# A minibinder against a Planctomycetota CBS domain-containing protein

The target is a CBS domain-containing protein from Planctomycetota.

Target sequence: MYETKAIMSRDVVHVHPETPIGQVLELLIENDITGVPVVESDGELVGIVTEKDMIGLLVGQETPSGTARDYMTEEVLSFDENDDIIAVCECLTKNHLRRVPILSDGRLVGIISRRDLIKYIMEPIDR

Starting binder: SKEERRKIYIKIIKYLAKDGNPELEKLVKELEKSPSDKIFAKIIKELEKEWEELEKNDHQYYQ

Modelled complex:
Amino acid sequence: MYETKAIMSRDVVHVHPETPIGQVLELLIENDITGVPVVESDGELVGIVTEKDMIGLLVGQETPSGTARDYMTEEVLSFDENDDIIAVCECLTKNHLRRVPILSDGRLVGIISRRDLIKYIMEPIDR
Amino acid sequence: SKEERRKIYIKIIKYLAKDGNPELEKLVKELEKSPSDKIFAKIIKELEKEWEELEKNDHQYYQ
Repeated sequence: MYETKAIMSRDVVHVHPETPIGQVLELLIENDITGVPVVESDGELVGIVTEKDMIGLLVGQETPSGTARDYMTEEVLSFDENDDIIAVCECLTKNHLRRVPILSDGRLVGIISRRDLIKYIMEPIDR
Repeated sequence: SKEERRKIYIKIIKYLAKDGNPELEKLVKELEKSPSDKIFAKIIKELEKEWEELEKNDHQYYQ
């Protein structure tokens, strides 16, 4: 059984590398989230922009300029949808992560978060 | 198997405990020291409380 695919959320808020950084900030605020994956037009995961990456924009700048590509972290820990959920949990624990993108052939297809893991444990599954 | 599923749940619960819930951390430490269904049930009850709070807010969480 491939628990990762069964647990992940498929409705993932994302942006593109060319997305103006001001729009990324609005998206984080509007969705009450602290980070957002950056994907190419074909769905390939290329980075993530977090609140941490934008902290200088929040306190020191009048109008941010640039795009998601200028602020993103390219080294994104991720897993394939067919990976073992145990490996995912070990990675989240070891790296102190709250969520991790889930890929299919390098394309963003989901995310696993604390909410997803709790939902899995709380809901009866067909054994 | 039932035992394999329990092992998966325990690993997930250990991760969830690291997110700063002191009661959950306490219960996980007790479970590791002396595994029991009673302690596991207490852990599920703590997670149930957290799930109810998440349902009330219903927004995406990326961090």

All structures here are computed, and every statement about binding rests on a prediction of the interface, not on a measurement.

## Helix 3, the C-terminal tail and the helix 1 region

The first variant makes Q60→N, late in the binder's helix 3, where glutamine only grazes target D32. Predicted binding is the same as for the reference, the best design so far, which is at this point the starting binder. Asparagine also grazes D32, so this amide probably contributes little at either length. The substitution is not kept.

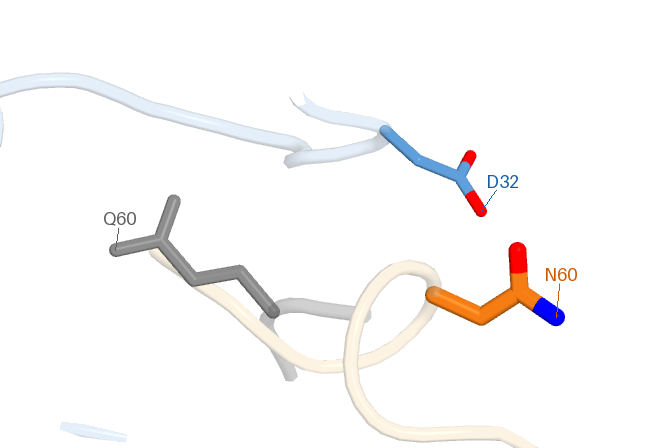
Q60→N beside target D32, with the old side chain in gray (old binder laid onto the new pose), the new one in orange and the target in blue. Each close-up shows one of several predicted models, with close polar atoms joined by dashes; the text follows the consensus of the predictions, so the two can differ.

D19→E/Y62→F changes a loop aspartate that brushes target R98 and R114, and a helix 3 tyrosine whose backbone hydrogen-bonds to target R99. As a result, computed affinity is neither gained nor lost. E19 hydrogen-bonds to target T93, and F62 settles against a largely nonpolar target patch of P37, I48, R99, P101 and I111. These plausible contacts bring no net benefit, and the reference stands.

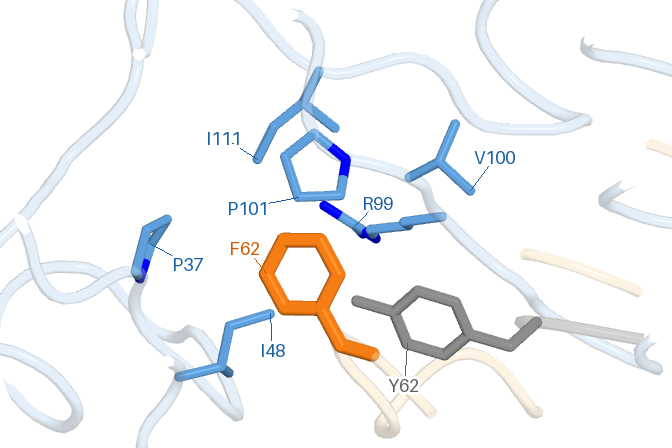
Y62→F among target P37, I48, R99, P101 and I111.

In K7→M/L54→V, the helix 1 lysine has no steady partner, while the helix 3 leucine lies against target R115 and hydrogen-bonds to it through the backbone. With both made, the binder is expected to grip about as tightly as the reference, which is retained. M7 is equally uninvolved, and V54 still meets R115 without the hydrogen bond, suggesting that the bond is dispensable.

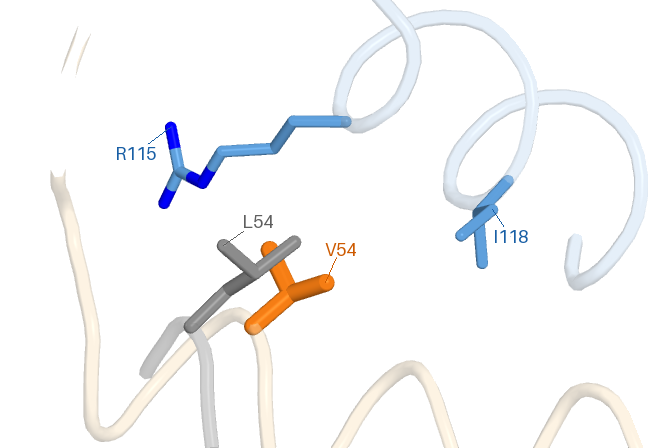
L54→V beside target R115 and I118.

H59→Q replaces a helix 3 histidine that just reaches target N31. Modelled binding afterward is the same, and histidine stays. Glutamine finds no lasting contact, as might be expected at the fringe of the interface.

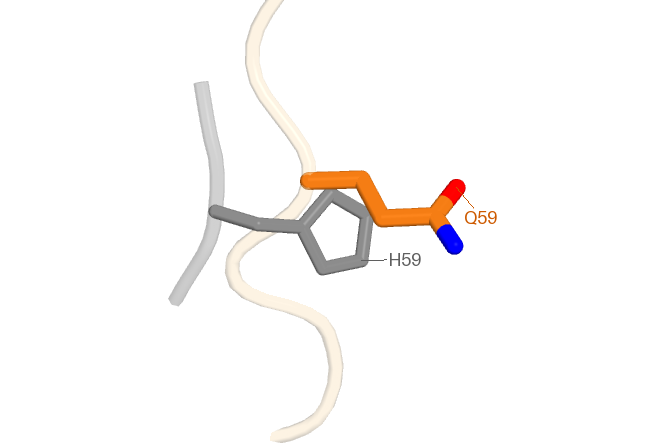
H59→Q, with no target residue near enough to draw.

L54→E/Y61→F alters the leucine beside target R115 and a helix 3 tyrosine that skims target I33 and R99. Predicted affinity neither rises nor falls, and the pair is set aside. E54 forms a salt bridge with target R114, and F61 rests against target R98. Pairing charges costs them some hydration, which may be why the new bridge shows no benefit.

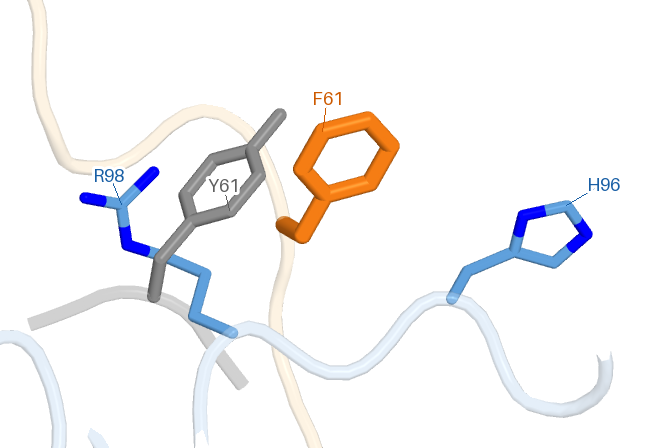
Y61→F near target H96 and R98.

E50→Y replaces a helix 3 glutamate that forms a salt bridge with target R114 and touches target I118. The modelled grip is about as tight as that of the reference, so glutamate remains. Tyrosine hydrogen-bonds to R114 and preserves the I118 contact, apparently covering both roles without a charge.

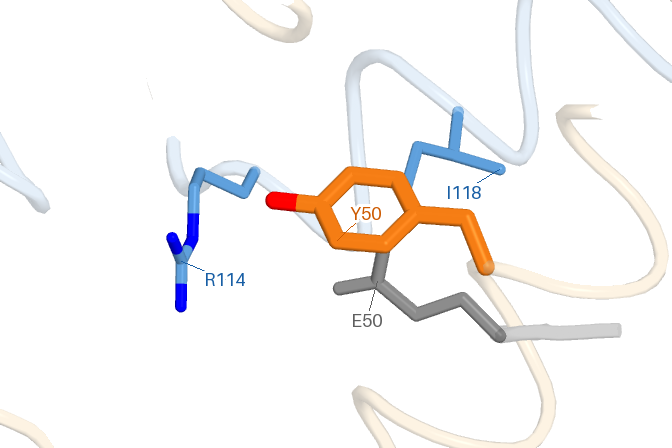
E50→Y with target R114 and I118.

Q63→T changes the binder's terminal residue, which touches and hydrogen-bonds to target T34 and bonds through its backbone to target R98. Binding is predicted to be the same. Threonine retains only a glancing contact with R98, so the terminal hydrogen bonds seem to matter little. The reference is unchanged.

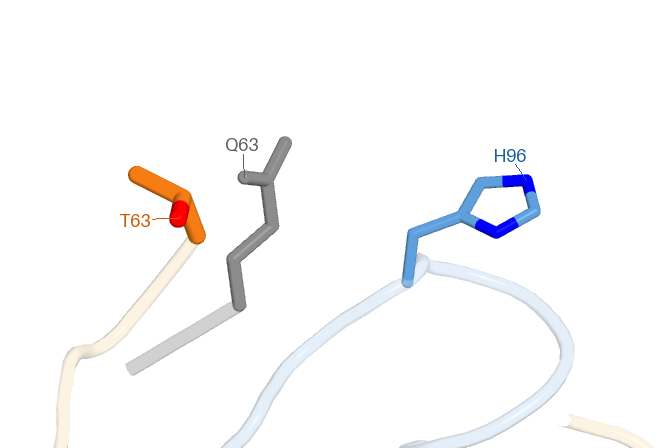
Q63→T near target H96.

Y61→M returns to the tyrosine that skims target I33 and R99. No affinity is gained or lost in the prediction, and the substitution is dropped. Methionine merely brushes target R98, and with tyrosine, phenylalanine and methionine all tolerated, the position appears undemanding.

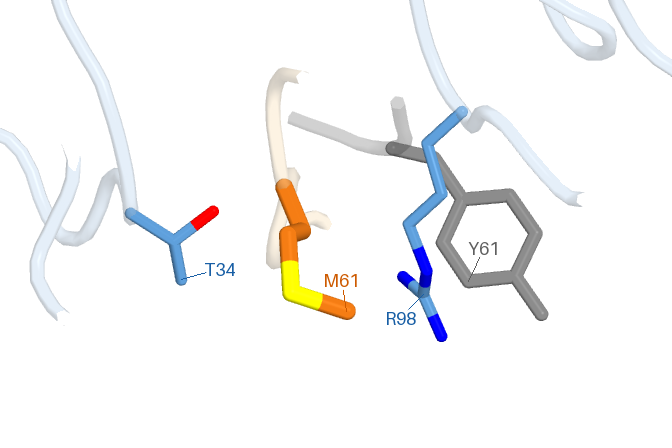
Y61→M near target T34 and R98.

## Aromatic side chains at positions 15 and 62

In Y15→F/L24→F, the helix 1 tyrosine lies against target L92, T93 and L117 and hydrogen-bonds to the backbone of target L97. The helix 2 leucine scarcely reaches target R114. Once both are replaced, the binder is expected to hold about as firmly as the reference, and neither change is kept. F15 retains the packing and adds target C89, while F24 has no steady contact. The ring at 15 seems able to sit here without its hydroxyl.

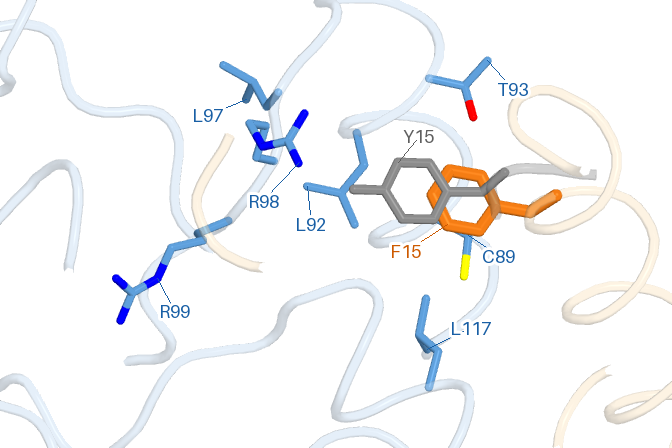
Y15→F among target C89, L92, T93, L97 and L117.

L54→K/Y62→W revisits the leucine against target R115 and the tyrosine whose backbone bonds to target R99. Computed binding is the same, leaving the reference in place. The pose shifts, K54 makes no steady contact, and W62 spreads over target G35, P37, I48, R99, P101 and I111. Binder D58 loses its salt bridge with target R115. Gains and losses may cancel, although the variant that put phenylalanine on this patch also brought no advantage.

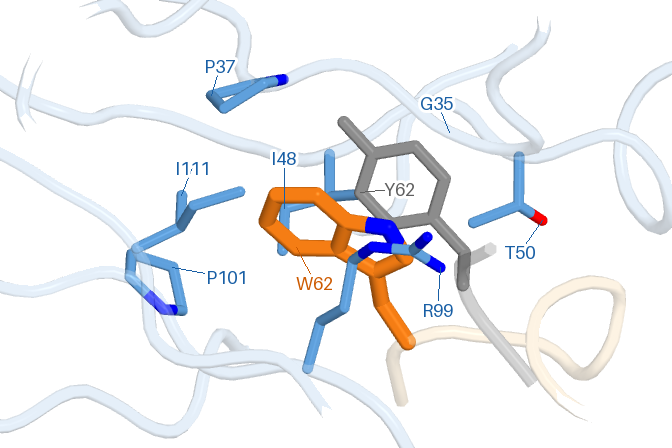
Y62→W among target G35, P37, I48, R99, P101 and I111.

## Along the target's C-terminal helix

Y9→K/I12→L changes neighbors on one face of helix 1. Both touch target Y120 and I121, and the isoleucine also meets target C89 and L117. As a result, a great deal of predicted affinity is gained, and this variant becomes the reference.

K9 keeps the contacts with target Y120 and I121, adds I125, and hydrogen-bonds to the backbones of Y120 and E123. Lysine plausibly suits this spot because its hydrocarbon stem can lie along nonpolar side chains while its amino group reaches carbonyls at the end of the target helix. L12 fits against target I86, C89, Y120 and I121. The pose also shifts: binder K2 meets target I125 and D126, binder R5 bonds to the I125 backbone, and binder Y15 leaves target L92, T93 and L97. Closer engagement of the target's tail may explain the gain, but neither substitution can be credited alone.

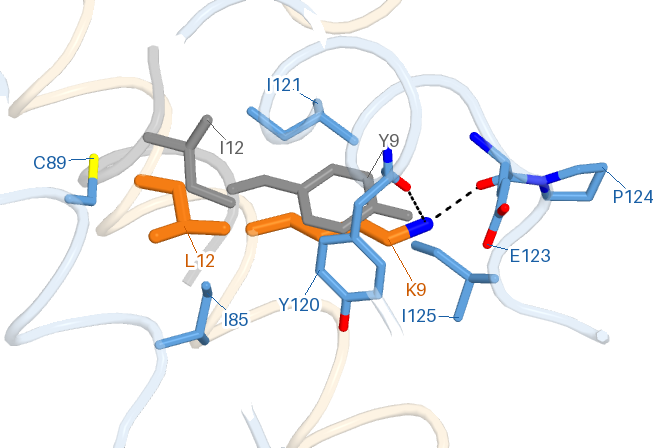
Y9→K/I12→L with target I85, C89, Y120, I121, E123 and I125.

W51→Y exchanges the helix 3 ring that lies across target R115, I118, K119 and M122. Once it is made, the binder is predicted to grip more tightly than the reference, and the substitution is carried forward with K9 and L12. Tyrosine touches the same residues, so the contacts do not explain the gain, though the smaller ring may fit this surface more comfortably.

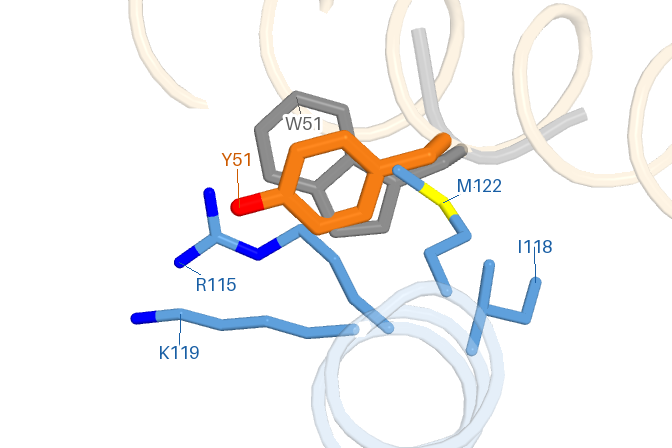
W51→Y against target R115, I118, K119 and M122.

E48→Q removes the charge from a helix 3 residue resting on target M122. Predicted binding is the same as for the new reference, which keeps its glutamate. Glutamine also rests on M122, suggesting that this contact has no need of a charge.

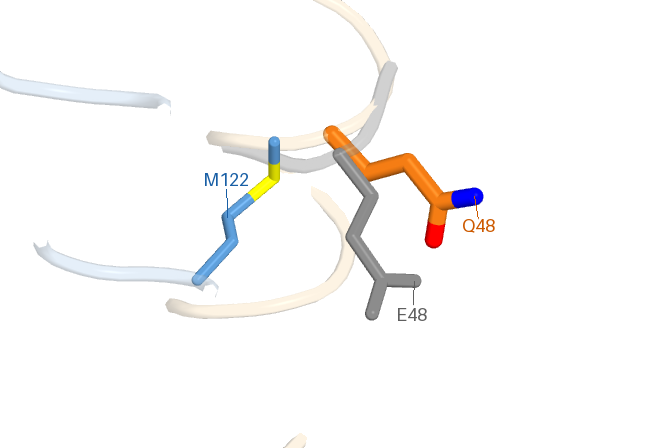
E48→Q beside target M122.

L16→K replaces a helix 1 leucine that contacts target C89, R114 and L117 and hydrogen-bonds to R114 through its backbone. Much of the computed affinity is lost, and leucine is retained. Lysine touches target I118 but brings a positive charge close to R114. Binder E50 loses its salt bridge to that arginine, and although binder D19 gains one, it gives up hydrogen bonds to target H96 and R114. Repulsion and lost nonpolar packing are the likely causes.

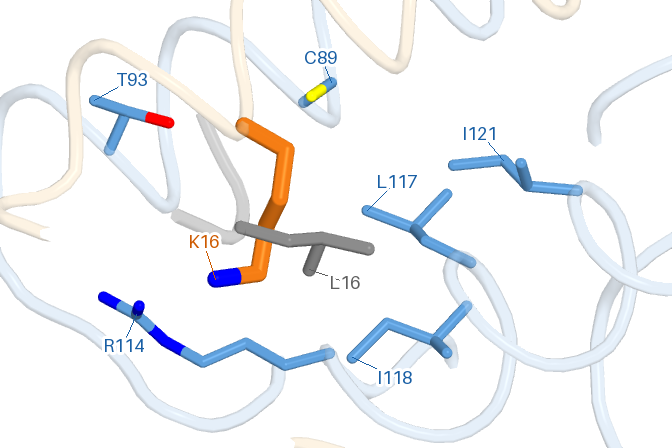
L16→K among target C89, R114, L117 and I118.

## The middle and far end of helix 3

E48→Q/Y61→P combines the substitution beside target M122 with one at a tyrosine that now has no steady contact. The expected grip is about as tight as that of the reference, and the pair is not adopted. Q48 still meets M122, and P61 has no steady partner. Tolerance of proline, which usually disrupts helices, suggests that little depends on this end of helix 3.

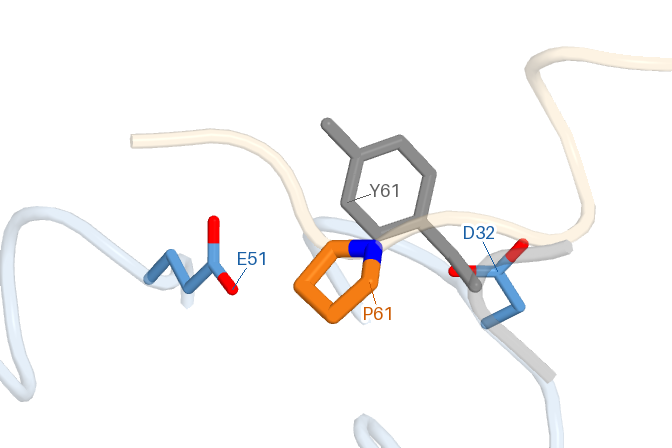
Y61→P near target D32 and E51.

Q60→N is made again, this time in a reference where the glutamine has no lasting contact. Modelled binding is the same, and glutamine stays. Asparagine lies against target I33 and R99 and makes a backbone-to-backbone hydrogen bond with target T34. Contacts in this region may be too easily rearranged to count for much.

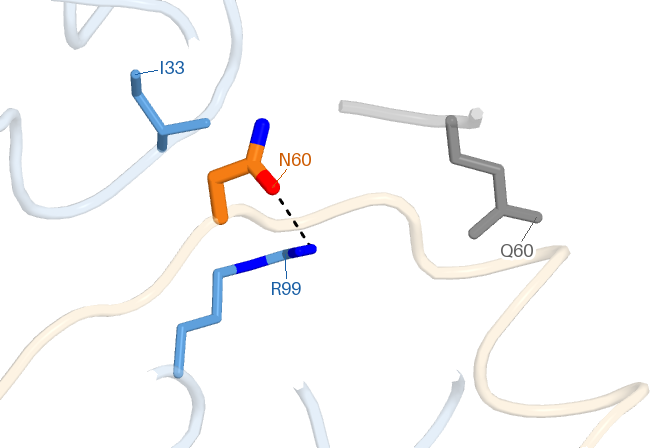
Q60→N with target I33 and R99.

## The interface as a whole

The best design carries Y9→K/I12→L/W51→Y and is predicted to bind far more strongly than the starting binder, with a confidently modelled interface.

Final sequence: SKEERRKIKIKLIKYLAKDGNPELEKLVKELEKSPSDKIFAKIIKELEKEYEELEKNDHQYYQ

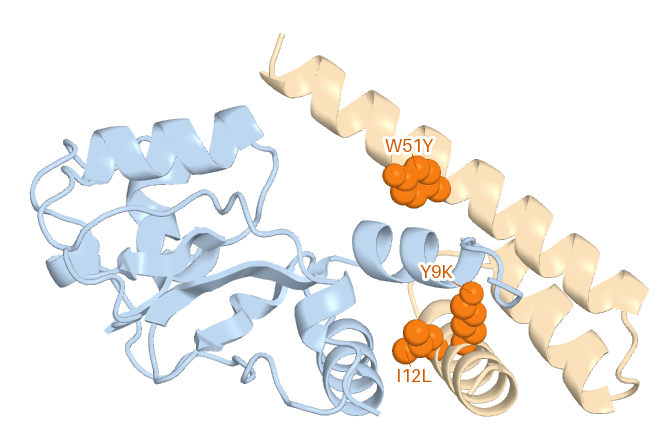
The final complex, with the target pale blue, the binder pale orange and the side chains from Y9→K/I12→L/W51→Y as orange spheres.

The predictions favor a binder whose helices 1 and 3 cover the target helix from R114 to M122, with helix 1 also reaching target I86, C89 and the tail around I125. On helix 1 they favor lysine at 9 together with leucine at 12, the first bonding to the target backbone and the second covering nonpolar surface. Binder position 16 is best left as leucine, avoiding a positive charge beside target R114.

On helix 3, tyrosine is preferred to tryptophan at 51, and position 50 accepts glutamate or tyrosine, each able to bond to target R114 while touching I118. Binder positions 48 and 54 tolerate the substitutions tried. Extra contacts from binder residues 59 to 63 should not be taken for progress, since no variant that changes those positions improves predicted binding.